# Minibinder replacements against a DUF1273 domain-containing protein

The target was a DUF1273 domain-containing protein from Actinomycetota, possibly one domain of a longer chain.

Target sequence: MTRIGITGHIHLTDETIDLVHTALQERLRPYDTCLTGVSCLAPGADTIFAGTVLALGGRLEVILPARSYRNQALPTDRLSTFDSLLNRASSVRVMPYARPSPTAYRAANGAVLAAIDRLLAVWDGATGDPGSTADTVHAAKTLAIPVEIIWPLGAQRSRI

Starting 64-residue minibinder: DARDFMEALLRKFQKRSGRNTSALEEALKEFDAQPEGSGDEEEEEAEDELFNRFWDEFLEFEPQ

In silico complex, binder last:
Amino acid sequence: MTRIGITGHIHLTDETIDLVHTALQERLRPYDTCLTGVSCLAPGADTIFAGTVLALGGRLEVILPARSYRNQALPTDRLSTFDSLLNRASSVRVMPYARPSPTAYRAANGAVLAAIDRLLAVWDGATGDPGSTADTVHAAKTLAIPVEIIWPLGAQRSRI
Amino acid sequence: DARDFMEALLRKFQKRSGRNTSALEEALKEFDAQPEGSGDEEEEEAEDELFNRFWDEFLEFEPQ
Repeated sequence: MTRIGITGHIHLTDETIDLVHTALQERLRPYDTCLTGVSCLAPGADTIFAGTVLALGGRLEVILPARSYRNQALPTDRLSTFDSLLNRASSVRVMPYARPSPTAYRAANGAVLAAIDRLLAVWDGATGDPGSTADTVHAAKTLAIPVEIIWPLGAQRSRI
Repeated sequence: DARDFMEALLRKFQKRSGRNTSALEEALKEFDAQPEGSGDEEEEEAEDELFNRFWDEFLEFEPQ
């Protein structure tokens, strides 16, 4: 059983979502039924990954950054997808924070790293604030966790 | 709680790296030394600051 985590950008163009979905399918397919995916179910990378894991017949484990994450952090138009994926998860762990915050996101990323053997990062290489994709990739490398960068040719972040 | 995942991360780092983790162990001890309280906003800010120091200390290690 291989445990694979996800980190990555939230805001991706529609074309990029399709490109990332295809790339994730190609990278995850060899693990077959021995796949456990660990995701925080953020929009973008996390959501695409979770759907891909389940579609391949893998197990999904979810780590929510805070108790109010669904209602305070997620756009209304993402809630149906979030609920569907969450209901199909094999397990759900909620970090000990009431509300979303940079600290809560960092802690959730740390919990993902503690639980995985490998990390996939949907990432254009840009640095960012604490708790960013760049920080998570750095932390994974410090832990000697193999990191695979997923940024297909033509991929672009969106502003929203 | 926040302590549980800090400890899990530290144990994973110790197992995989073999590096000296005394600074991280001391940061975790500082977290454990926090007074048990009602969980008001001032206590949450103090715990957040301790966790952020732990994480920042961890990120100062060079990647393997």

The site lay mainly on two helical stretches of the target, T103 to A115 and D135 to L143, with neighboring loops. It mixed small and nonpolar residues, such as G110, A111 and L143, with polar ones, such as R106 and H138. The binder faced it with helix 1, helix 3 and a C-terminal loop.

All structures and binding outcomes here were computed, not measured. Each design was built on and compared with the best so far, called the working design. Residues belong to the binder unless marked as the target's.

## E62->A

In models of the complex, the E62->A variant was predicted to bind less favorably than the working design. E62, in the C-terminal loop, had only grazed target T142, yet the alanine variant could not be placed reliably on the target. So faint a contact did not explain the result.

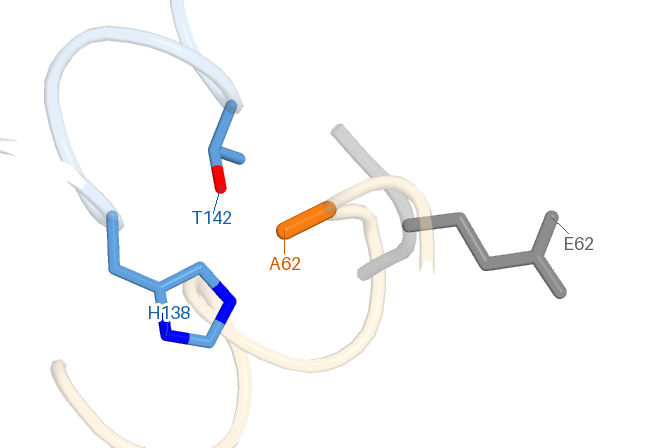
E62->A near target H138 and T142, with the old side chain gray, the new one orange and target residues blue. The close-ups each come from a single predicted structure, whose polar contacts are dashed; a bond that most other predictions lack is treated as absent in the text.

## L59->H + F61->R

For binding, L59->H + F61->R was predicted to be harmful. L59, in helix 3, had rested against target H138 and A139 and made a backbone hydrogen bond to the histidine. F61, in the following loop, had brushed target H138 and T142. Making both polar may have removed useful nonpolar surface, but the variant's binding position was too uncertain to show this.

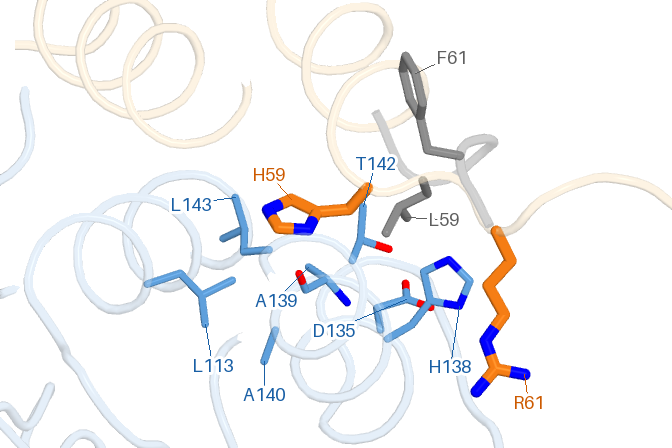
L59->H + F61->R, laid onto the earlier design's pose, near target H138, A139, T142 and L143.

## D1->Y

For D1->Y, binding was expected to be weaker than the working design's. The N-terminal aspartate had only skimmed target P96. Tyrosine rings can stack on proline, but no dependable complex emerged, and the contacts left the decline unexplained.

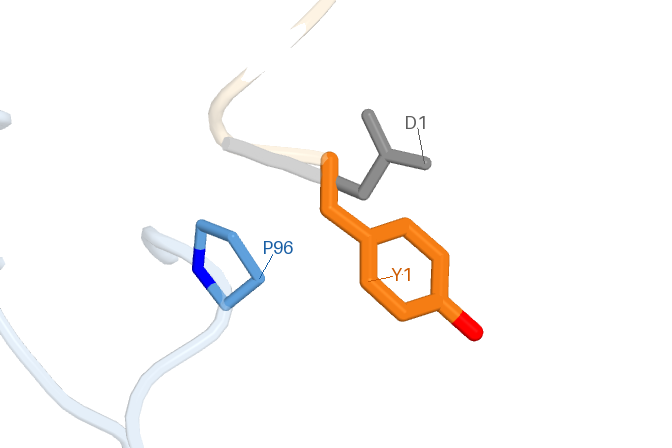
D1->Y beside target P96.

## A2->P + F61->G

The computed effect of A2->P + F61->G on binding was unfavorable. A2, at the start of helix 1, had lightly touched target P96 and Y97, as F61 had target H138 and T142. Proline restricts a backbone, while glycine loosens it and removes the side chain. Either could have mattered, and the variant had no trustworthy binding position to tell them apart.

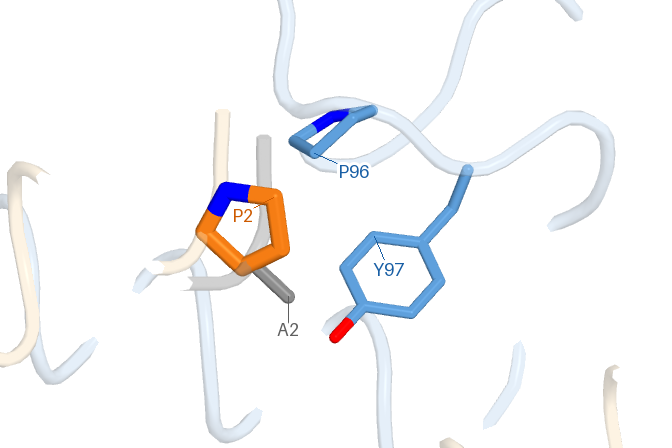
A2->P beside target P96 and Y97.

## N52->H

In models of the complex, the N52->H variant was predicted to bind about as favorably as the working design. N52, in helix 3, had hydrogen-bonded to target T103 and R106. Histidine kept the bond to the threonine and lay against both residues, so added packing may have offset the lost bond. The asparagine stayed.

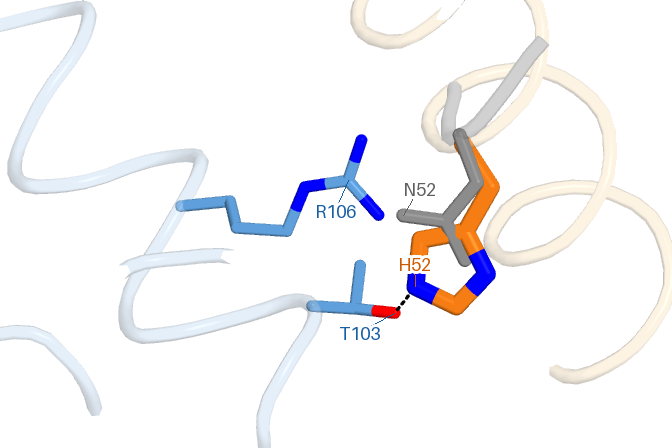
N52->H beside target T103 and R106.

## E44->D

For binding, E44->D was predicted to be inconsequential. E44, in helix 3, had just reached target R99, and the shorter aspartate made no lasting contact. That marginal interaction apparently contributed little, and the glutamate was retained.

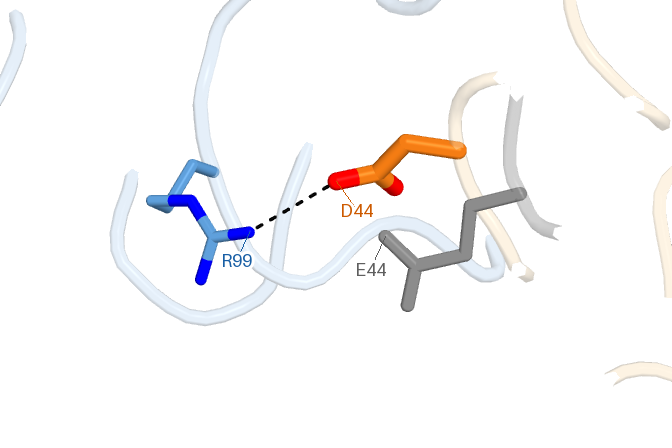
E44->D near target R99.

## N20->Q + F61->I

For N20->Q + F61->I, binding was expected to be stronger than the working design's. Loop position 20 made no persistent target contact with either side chain. Where F61 had been peripheral, I61 packed against target T142 and made backbone hydrogen bonds to target H138 and T142. K12 and R16 gained packing around target L143 to I145, while F13, L59 and Q64 each lost some contact.

The compact, branched isoleucine plausibly let the loop sit closer, although it was never tested alone. Both replacements entered the working design.

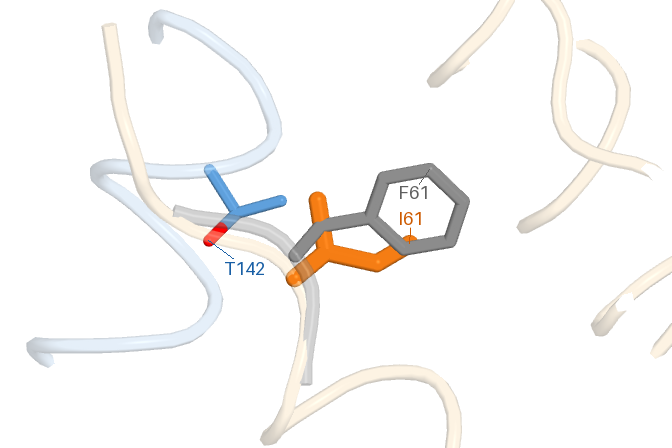
F61->I beside target T142.

## L59->H

The modelled effect of L59->H alone was unfavorable for binding. L59 had by then been packed against target D135 and H138, and the histidine variant again lacked a convincing binding position. This replacement could thus account for the earlier paired decline, leaving the effect of F61->R unknown. A flat, polar ring probably substituted poorly for leucine's aliphatic surface.

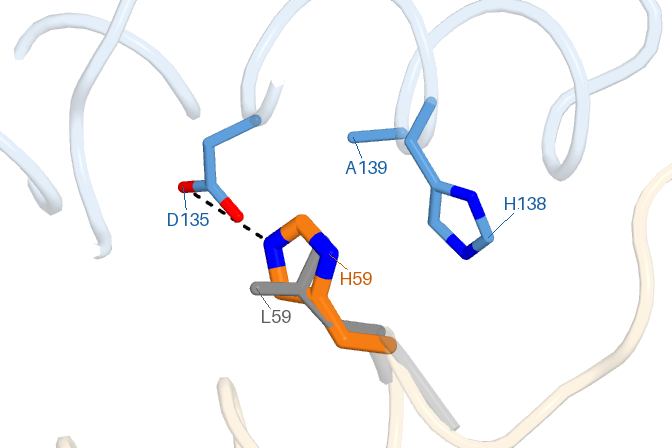
L59->H near target D135, H138 and A139.

## L9->F

In complex with the target, the L9->F variant was predicted to bind less favorably than the working design. L9, in helix 1, had sat against target G110. Phenylalanine kept that contact and reached target L113 and L143, and F13 also met target L143. The extra contacts did not explain the decline, though a rigid ring may have fitted awkwardly so near the target helix.

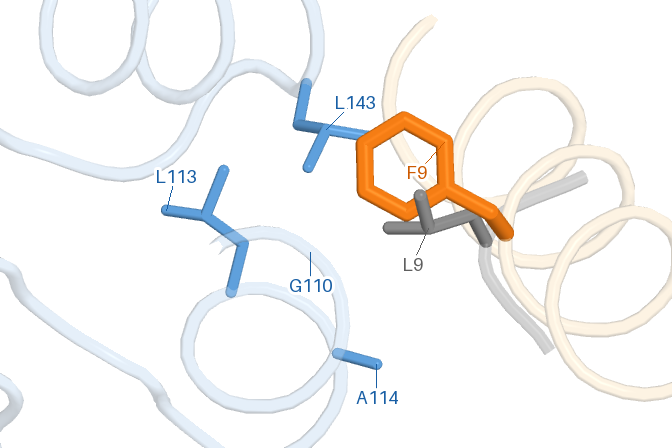
L9->F among target G110, L113, A114 and L143.

## F5->L

For binding, F5->L was predicted to be highly beneficial. F5, in helix 1, had leaned on target M95 and A111. Leucine left the methionine and settled against target A107, G110 and A111. Glycine and alanines leave a shallow surface on a helix, which the smaller, more flexible side chain probably matched better.

The gain came even though R16 lost its packing against target L143 and D56 lost its salt bridge to target R106. L5 joined the working design.

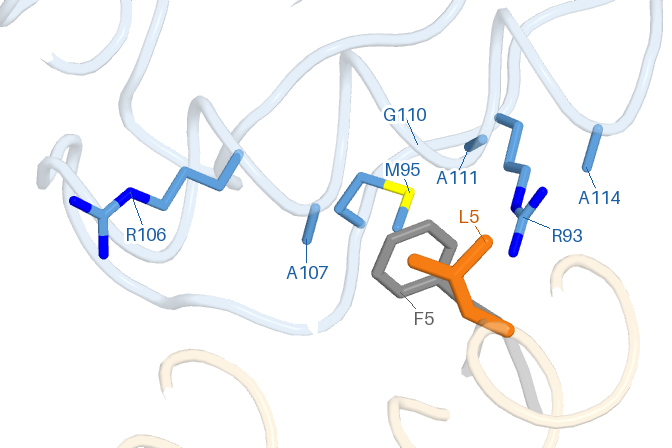
F5->L near target M95, A107, G110 and A111.

## E45->R + F58->M

For E45->R + F58->M, binding was expected to be far weaker than the working design's. Position 45, in helix 3, had no sustained target contact before or after. Farther along that helix, F58 had covered target A139, T142 and L143, whereas methionine reached only the leucine. R16 also lost a hydrogen bond to the backbone of target L143, while W55 gained one to target D135. Losing the broad ring was the likelier cause, though the charge reversal could have contributed.

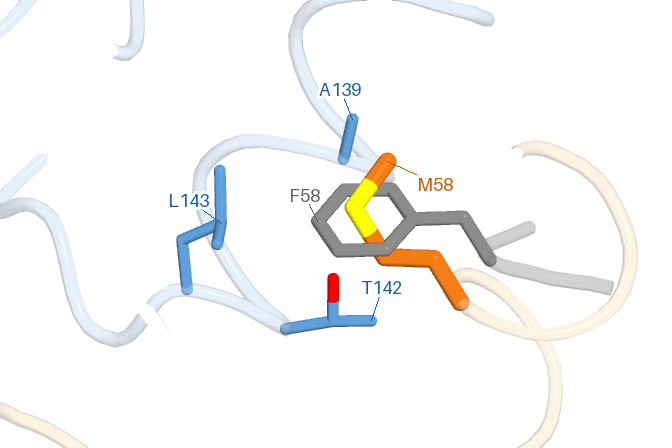
F58->M near target A139, T142 and L143.

## F13->Y + N52->E

The computed effect of F13->Y + N52->E on binding was essentially nil. In helix 1, tyrosine rested on target T142 as phenylalanine had. E52 kept the contacts with target T103 and exchanged a hydrogen bond to target R106 for a salt bridge. Pairing charges may have gained little because charged groups are costly to pull from water. Neither replacement was kept.

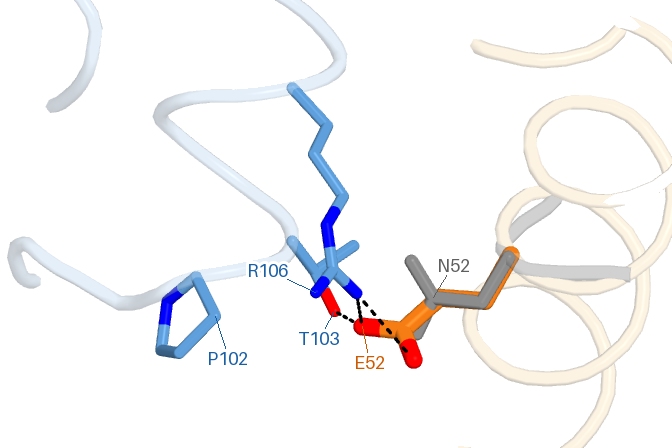
N52->E near target P102, T103 and R106.

## D48->S + F58->M

In models of the complex, the D48->S + F58->M variant was predicted to bind far less favorably than the working design. In helix 3, S48 touched target T103 as D48 had. M58 again lost target A139 and T142, while L59 lost target D135 and I61 lost its backbone hydrogen bond to target H138. The same large decline with a different partner replacement pointed to a need for the ring at 58, although F58->M was never isolated.

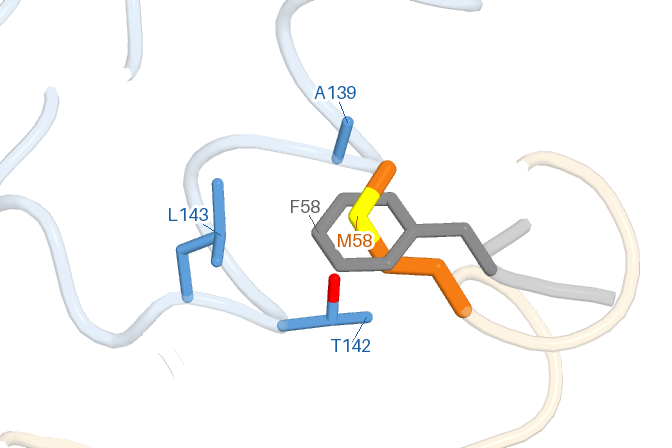
F58->M beside target A139, T142 and L143.

## F51->I

For binding, F51->I was predicted to be beneficial. F51, in helix 3, had lain against target R106 and A107, and isoleucine added target T103. D48 gained a hydrogen bond to target Y97, N52 gained a backbone hydrogen bond to target R106, and L9 reached target L113.

Some contacts went, including W55's with target G110 and I61's backbone bond to target T142. On balance, the smaller side chain seemed to let helix 3 seat better. I51 was carried into the working design.

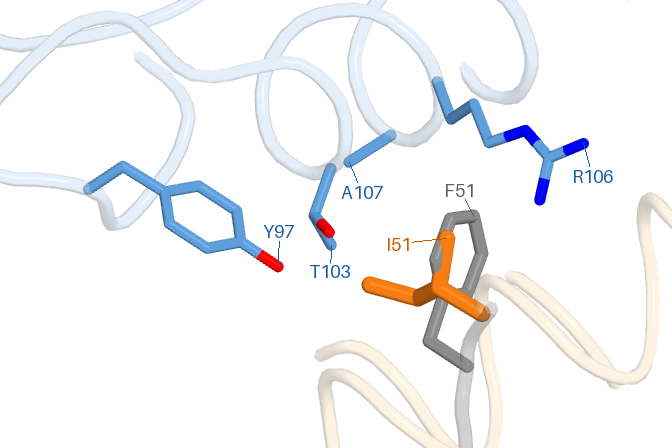
F51->I among target Y97, T103, R106 and A107.

## R16->F

For R16->F, binding was expected to be far weaker than the working design's. R16, in helix 1, had hydrogen-bonded to the backbone of target A144 and packed against target A144 and I145. Phenylalanine merely brushed target L143 and A144, and K12 lost its packing against target A114. Backbone carbonyls at the end of a helix welcome hydrogen-bond donors, so the ring's inability to donate probably mattered.

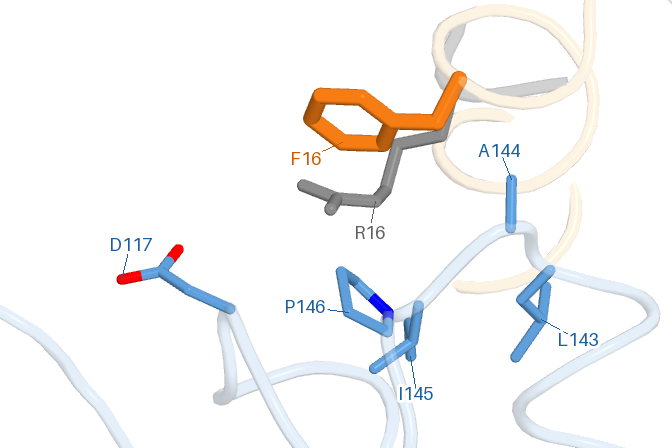
R16->F near target L143, A144, I145 and P146.

## A2->L + S17->T

The modelled effect of A2->L + S17->T on binding was unfavorable. A2 had no stable target contact at this stage, whereas leucine packed against target P96 and Y97. At the other end of helix 1, T17, like serine, only skimmed the region of target T142 to A144.

R16, W55 and I61 gained contacts, but D48 lost its bond to target Y97 and I51 lost target T103 and R106. The pair may have shifted the binder at the expense of helix 3's fit.

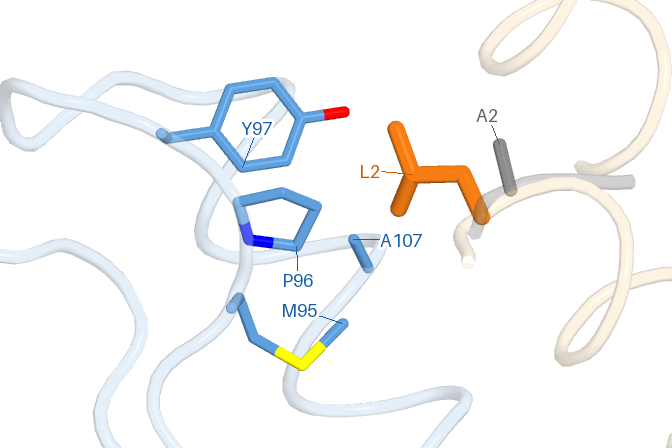
A2->L near target M95, P96, Y97 and A107.

## F13->L + P63->Q

In complex with the target, the F13->L + P63->Q variant was predicted to bind far less favorably than the working design. L13 kept target T142 and added target L143. In the C-terminal loop, P63 had nestled against target H138 and K141, but glutamine held no contact, and E62 met the histidine instead. D48 lost its bond to target Y97, and I51 lost target R106 and A107. Losing proline's rigidity and packing was a plausible cause, but could not be separated from losing the ring at 13.

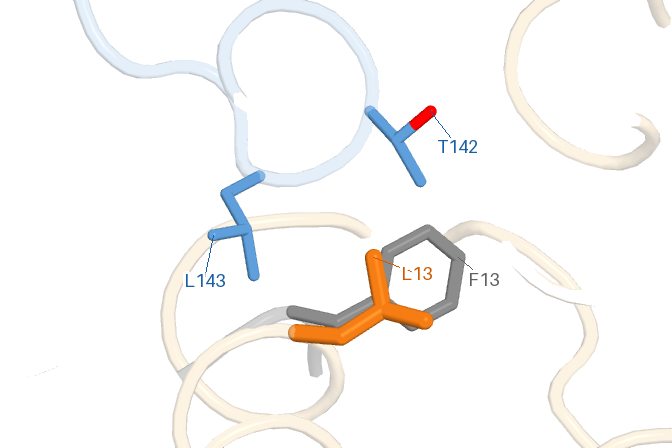
F13->L beside target T142 and L143.

## The overall best design

The best design carried F5->L + N20->Q + F51->I + F61->I. It was predicted to bind far better than the starting design, with a confidently modelled interface.

Final sequence: DARDLMEALLRKFQKRSGRQTSALEEALKEFDAQPEGSGDEEEEEAEDELINRFWDEFLEIEPQ

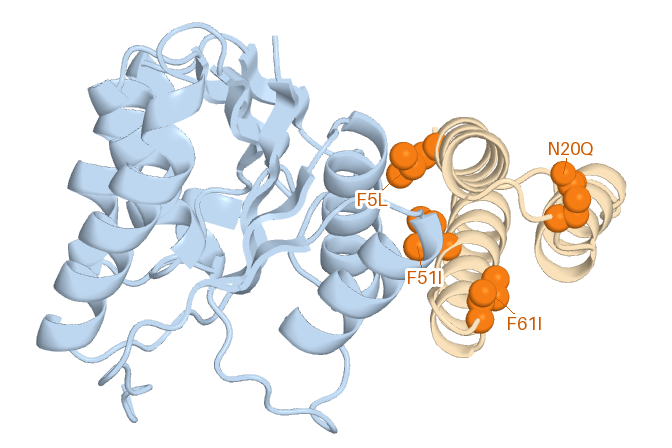
The whole final complex, with the target pale blue, the binder pale orange and side chains that differ from the start as orange spheres.

## What this target wants from a binder

The predictions favored medium-sized aliphatic side chains against target T103 to A114: leucine at 5 and 9 and isoleucine at 51, each in preference to phenylalanine. W55 spanned the two target helices in every version of the working design but was never varied.

Along target D135 to L143, they favored leucine at 59 and, on evidence from paired replacements, phenylalanine at 58, isoleucine at 61, proline at 63 and perhaps an aromatic ring at 13.

Polar residues held the edges. R16 and the unvaried K12 donated hydrogen bonds to the target backbone, while D48 bonded to target Y97 and D56 paired with target R106 in the final model. Position 52 tolerated different polar side chains that reached target T103 and R106.

The predictions argued against phenylalanine at 16, histidine at 59 and probably methionine at 58. They also cautioned against bulky additions at the N-terminus and against treating lightly engaged residues such as E62 as free to change. Added contacts alone did not ensure better predicted binding.